# Nanobody interface with a Nocardia barstar domain-containing protein

Target, a barstar (barnase inhibitor) domain-containing protein from Nocardia: MAETMSLSQFLAPPDAGSDATAARADARSRRTAGGPVLGALDVGAGPFSGVRFQVPDGYIAREVRGAKMRTTAGVFDEFAAALQFPYYFGDNRDAFDECLRDLDEFVGEAPGYVVVIRDSSGLLADQREDLEWFADAMTQAAEYWAAKGTVFRVVLQQRPPVLSPVELTMADPA

Starting nanobody, numbered sequentially along the chain: DVQLVESGGGLVQPGGSLRLSCAASESGLIRRTMAWYRQGPGEQRELVAVILRRGTTFYADSVKGRFTISRDNAKNMVYLLMSNLRPEDTAVYYCNRYRSEPWGQGTQVTVSS

Folding the sequences together gives this model.
């Protein structure tokens, strides 16, 4: 069963949560010291369309299209366009990883960066063996930014196979 | 006042080499993502090479394998080593932080026989 948390808890800075010690004990999901990196919000396109506007003040949120990311090459193209990577970044995993660590130079300085993946059932659907690489790349980017006091998170519209993102809800707990 | 000054341009024959220099008045600037651009006669300014904060480099297809961007943090310098120059490389070359304004004066490179 997947761990469940609200979207606002998922996007919050690590020091905002009173349960940081408990989160550090969970070794089963893709996480940093600041919490899980991948979250799935299993809702339709209407409710999902507003997610990029529900980030904390000052965060930069960019949307990518899972239907265009059926292959690793598609992931490179969509991220490069949405996050404004240099035009000639080389379309390889090492270059992709380096660009994810330079977001403040491309899209501006922010306390947090959020990648919102619409239709994420299409994410690497034609290259499913690459899903573990993708999750590792997102986690390592989040580790890099966390060391600088900056949040990096990925919100998926749907849970792709193989991955175990935290399950997100729109409402905060009562 | 933080300034970037390009230098090292000149007239060279096809096949020749030049090293362009970009000097910063403060060390903080050249530690950012830095780029070389060029603008040929009557053309739009185009990105030529980028060096990321962590040292990874990217190049336009037209110069890949012939040009090398590098950085010397101790000297507050960014360089563009150009080899096997062609007439189409003729342009004013500009150094700047990636996607930043304003532009300096640049340095003229002319490749002609």
């Amino acid at each position: 069963m997947a761990e469940t948390m609200s979207l606002s808890q998922f996007l919050a800075p690590p020091d905002a949560g009173s349960d940081a010690t408990a989160a550090r004990a969970d070794a089963r999901s893709r996480r940093t010291a600041g919490g899980p990196v991948l979250g799935a919000l299993d809702v339709g396109a209407g409710p999902f369309s507003g997610v990029r506007f529900q980030v904390p003040d000052g965060y930069i949120a960019r949307e990518v299209r899972g239907a265009k990311m059926r292959t690793t090459a598609g992931v490179f193209d969509e991220f490069a366009a949405a996050l404004q990577f240099p035009y000639y970044f080389g379309d390889n995993r090492d270059a992709f990883d380096e660009c994810l660590r330079d977001l403040d130079e491309f899209v501006g300085e922010a306390p947090g960066y959020v990648v919102v993946i619409r239709d994420s059932s299409g994410l690497l659907a034609d290259q499913r063996e690459d899903l573990e690489w993708f999750a590792d790349a997102m986690t390592q980017a989040a580790e890099y930014w966390a060391a600088k006091g900056t949040v990096f998170r990925v919100v998926l519209q749907q849970r792709p196979p193989v991955l175990s993102p935290v399950e997100l809800t729109m409402a905060d707990p009562a | 006042d933080v300034q970037l000054v390009e230098s090292g341009g000149g007239l060279v024959q096809p096949g020749g080499s030049l090293r362009l220099s970009c000097a910063a008045s403060e060390s903080g600037l050249i530690r950012r993502t830095m780029a070389w651009y060029r603008q040929g006669p009557g053309e739009q300014r185009e990105l030529v090479a980028v060096i990321l904060r962590r040292g990874t480099t990217f190049y336009a297809d037209s110069v890949k394998g012939r040009f090398t961007i590098s950085r010397d943090n101790a000297k507050n310098m960014v360089y563009l080593l150009m080899s096997n120059l062609r007439p189409e490389d003729t342009a004013v070359y500009y150094c700047n932080r990636y996607r930043s304004e304003p532009w300096g004066q640049g340095t003229q490179v002319t490749v002609s026989s």

All structures and binding effects here were predicted by computation, and none was measured.

## Aromatic contacts and CDR3

With Y98F in the binder's CDR3, predicted binding went up. Either ring lay against target P86 and F106, which suggests that this nonpolar patch had little use for the hydroxyl. Binder CDR2 also gained contacts, including a hydrogen bond from R53 to target Y144. This design became the parent sequence.

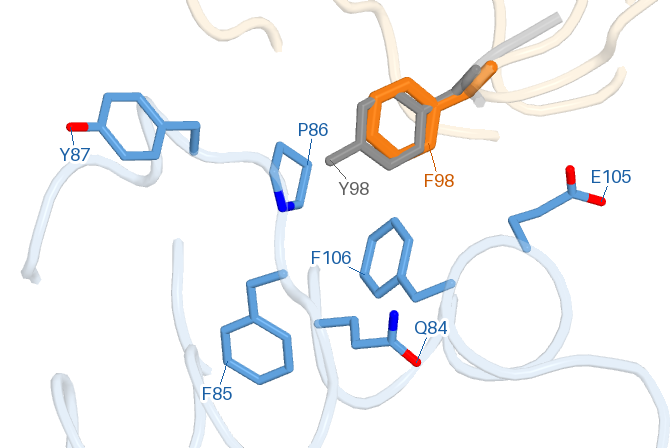
Y98F near target P86 and F106, with the old side chain gray, the new one orange and target residues blue. In every panel, a dashed line is a polar contact in that particular model; only those that persist from model to model count as bonds in the text.

F58W in CDR2 came out as a large loss for predicted binding. Binder F58 had nestled among target P86, Y88, F89, A95 and C99, whereas the mutant could not be placed reliably. The larger indole may not have fitted that space.

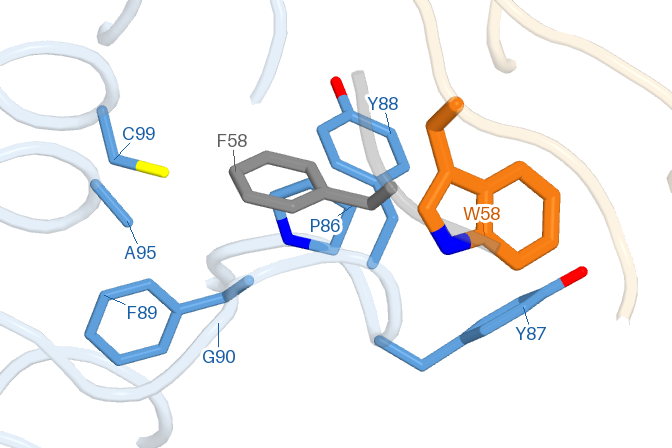
F58W among target P86, Y88, F89, A95 and C99.

Where R99L was made, modelled affinity fell steeply. Binder R99 had rested on target Q84 and hydrogen-bonded to its backbone. A leucine side chain cannot form that bond, a plausible cause, although the design gave no dependable structure to inspect.

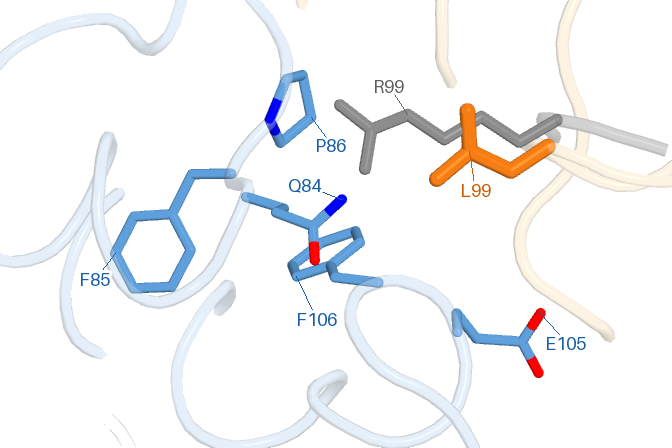
R99L beside target Q84, F85 and P86.

The R97Y/F98Y design, set against the parent sequence, was predicted to be a much weaker binder. Binder R97's salt bridge to target E105 vanished, and Y97 found no lasting partner. The restored Y98 kept target P86 and hydrogen-bonded to the Y87 backbone, but left F106. The lost charge pair probably added to the cost of undoing Y98F.

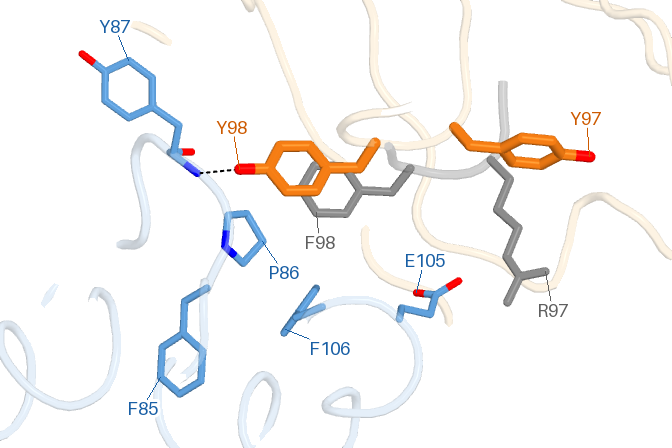
R97Y and F98Y with target P86, Y87, E105 and F106.

## CDR2 and the neighbouring loops

The binder with R53F and R54K fell far short of the parent sequence in predicted binding. Binder R53 had formed salt bridges with target D102, D104 and E105, while R54 paired with target E98. Phenylalanine cannot balance that acidic cluster, and lysine keeps the charge with a different reach. No trustworthy complex emerged, and the two effects were not separated.

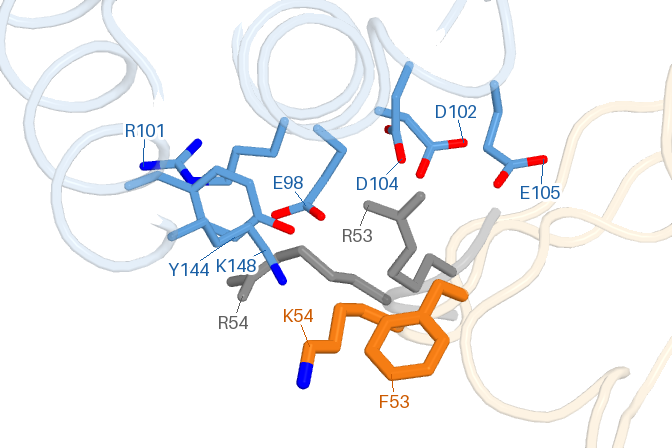
R53F and R54K, laid onto the parent's pose, with target E98, R101, D102, D104 and E105.

With L52R and F98W, computed binding dropped sharply. Binder L52 had touched target E98, C99, D102 and F106; arginine formed a salt bridge to D102 but gave up E98 and C99. Binder W98 lay on target P86, Y87 and Y88, no longer reaching F106, and the contacts of binder T33 and V50 shifted. The new charge pair apparently did not offset the rearranged packing.

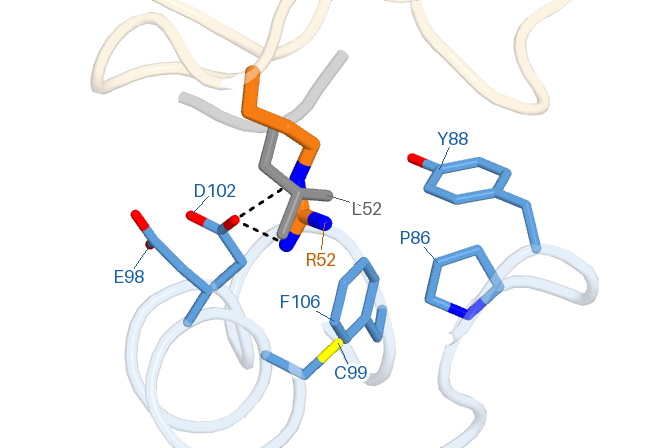
L52R with target E98, C99, D102 and F106.

R54V with T56S amounted to a major loss for modelled binding. Both original binder residues had leaned on target E98, and R54 also formed a salt bridge with it, despite the nearby positive charge of target R101. The mutant's placement was uncertain, but shorter, uncharged side chains would probably cover E98 poorly.

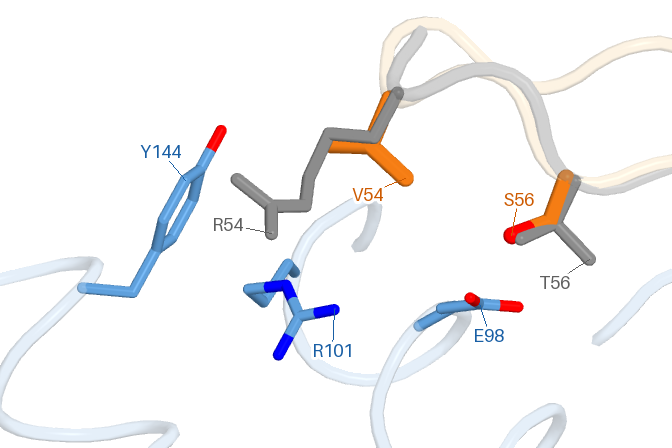
R54V and T56S near target E98, R101 and Y144.

Where L29I and F58L were made, predicted affinity declined. Binder position 29 had no consistent target contact before or after. L58 held on to target P86 and F89 but lost Y88, A95 and C99. An underfilled site is the likelier explanation, though neither mutation was tested alone.

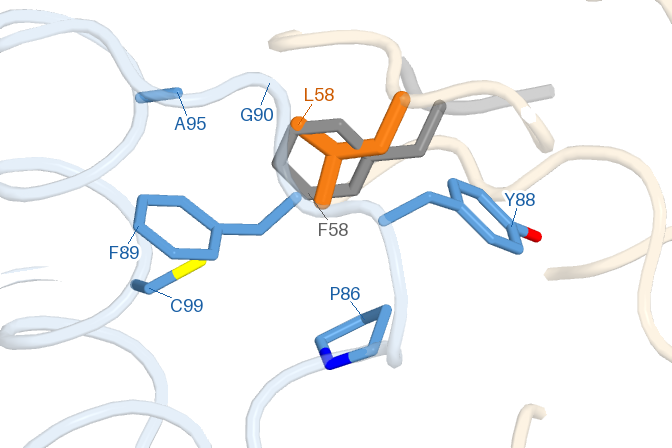
F58L among target P86, Y88, F89, A95 and C99.

## Binder positions 33 and 50 and the interface arginines

The T33L/R54H design was a far weaker predicted binder than the parent sequence. Binder T33 in CDR1 had hydrogen-bonded to target D102 and touched E105. Leucine is bulkier and cannot make that bond, while a mostly neutral histidine would poorly replace R54 opposite target E98. Either could have mattered, and the models settled on no clear binding mode.

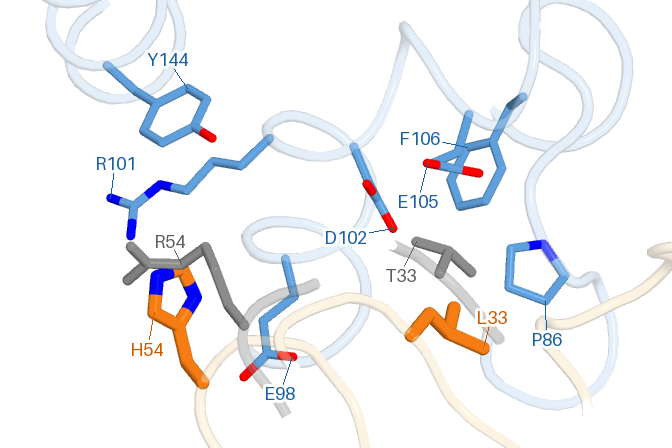
T33L and R54H with target E98, R101, D102 and E105.

The binder with V50Y and R99Y was predicted to underperform the parent sequence by a wide margin. Binder V50 had sat against target P86, and R99 against target Q84. With no reliable model of the mutant complex, crowding at P86 and loss of the hydrogen bond to the Q84 backbone both remained possible causes.

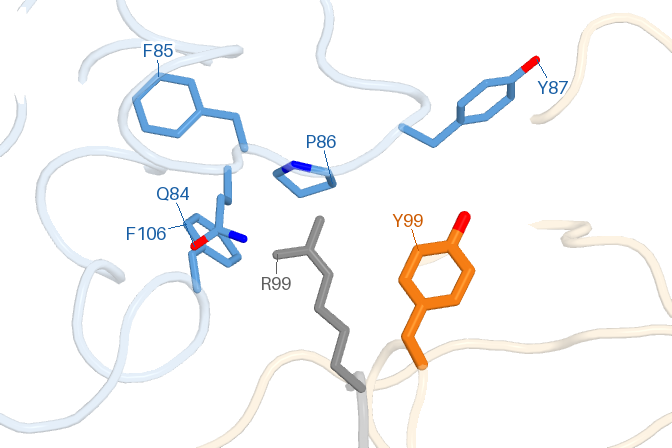
R99Y near target Q84, F85 and P86.

With T33V and V50I, predicted binding rose. Binder V33 gave up threonine's hydrogen bond to target D102 but packed against D102, E105 and F106. Binder I50 stayed on target P86, and R99 added a hydrogen bond to the target F85 backbone. Valine is close to threonine in shape and isoleucine adds only one carbon, so the pair may have improved nonpolar packing without crowding. Both mutations joined Y98F in the parent sequence.

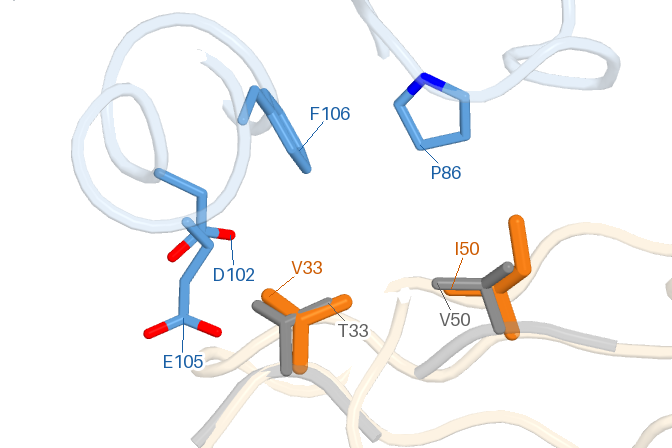
T33V and V50I with target P86, D102, E105 and F106.

## Contacts around target F106 and P86

L52I registered as a large loss for computed binding. Binder L52 had spanned target E98, C99 and F106, but isoleucine reached only E98. Binder V33, R53 and T56 lost contacts too. Since the two side chains are isomers, shape probably mattered, with branching next to the backbone fitting this site poorly.

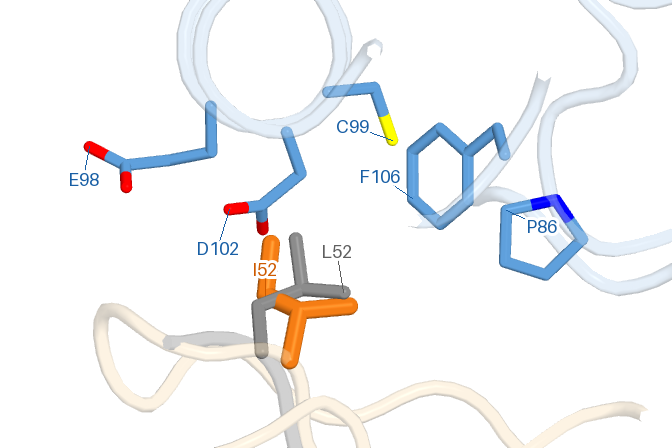
L52I with target E98, C99, D102 and F106.

Where F98L and R99K were made, modelled affinity fell. Binder L98 retained target F106 but lost P86. K99 only grazed target Q84 and F106, without arginine's hydrogen bonds to the Q84 and F85 backbone. Keeping hydrophobicity and charge was apparently not enough, though each mutation's share was unknown.

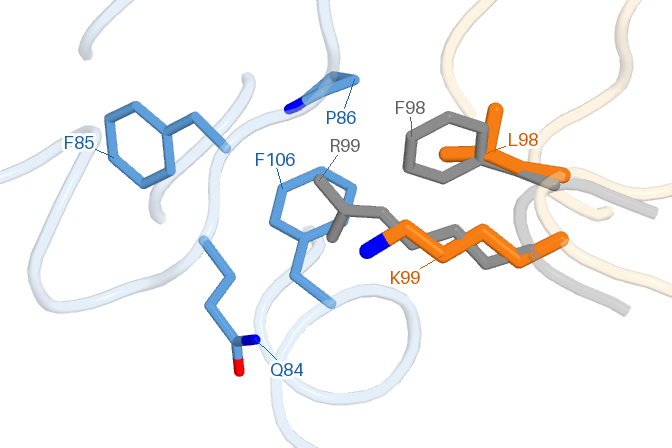
F98L and R99K beside target Q84, F85, P86 and F106.

The F58W/R99N design, compared with the parent sequence, was expected to bind much more weakly. It yielded no convincing complex. F58W had already been costly alone in the earlier parent, and asparagine was probably too short to reproduce binder R99's bonds to target Q84 and F85.

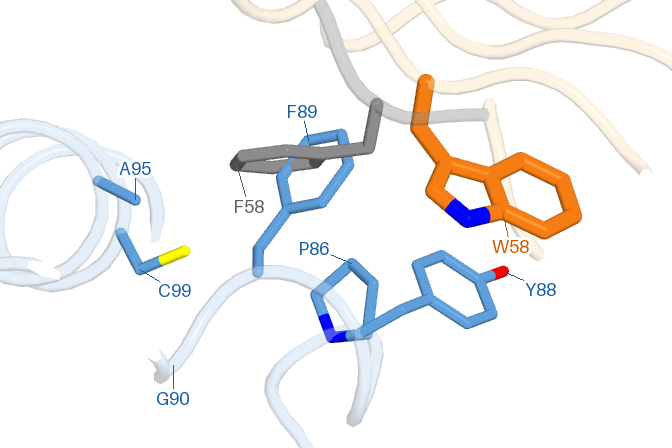
F58W with target P86, Y88, F89, G90, A95 and C99.

The binder with L52Y trailed far behind the parent sequence in predicted binding. Its position on the target was unresolved, so no new contacts explained the result. A rigid phenol ring may have been too large for leucine's place among target E98, C99 and F106.

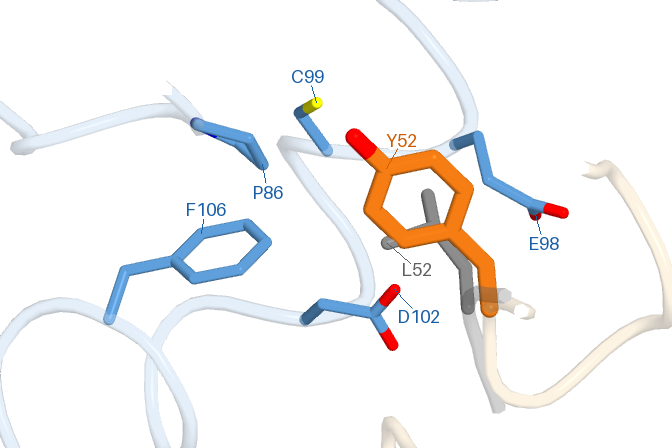
L52Y near target E98, C99, D102 and F106.

## The whole interface

The best design carried T33V, V50I and Y98F. It was predicted to bind far better than the starting nanobody, and its interface was modelled with moderate confidence.

Final sequence: DVQLVESGGGLVQPGGSLRLSCAASESGLIRRVMAWYRQGPGEQRELVAIILRRGTTFYADSVKGRFTISRDNAKNMVYLLMSNLRPEDTAVYYCNRFRSEPWGQGTQVTVSS

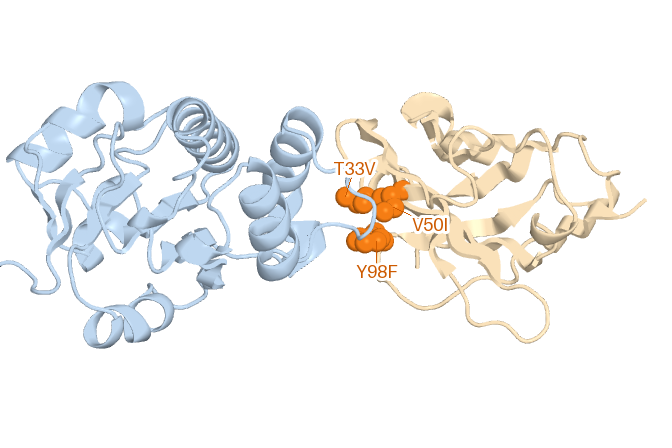
The final complex, with the target pale blue, the binder pale orange and the T33V, V50I and Y98F side chains as orange spheres.

The predictions favored a closely fitted nonpolar centre. On the binder, that meant phenylalanine at 58 against target P86, Y88, F89, A95 and C99, phenylalanine at 98 across target P86 and F106, and leucine at 52 against target E98, C99 and F106. Binder V33 and I50 were favored as a pair.

Around that centre, the favored design kept its arginines. Binder R32, R53, R54 and R97 met the acidic surface formed by target E98, D102, D104, E105 and E109, while binder R99 hydrogen-bonded to the target's Q84 and F85 backbone. Only R99 was replaced on its own, and R32 was never varied.

The predictions argued against tryptophan at binder position 58, isoleucine or tyrosine at 52, and every tested combination that replaced an interface arginine or put leucine or tryptophan in place of F58 or F98. They favored small nonpolar adjustments that left the surrounding charges intact.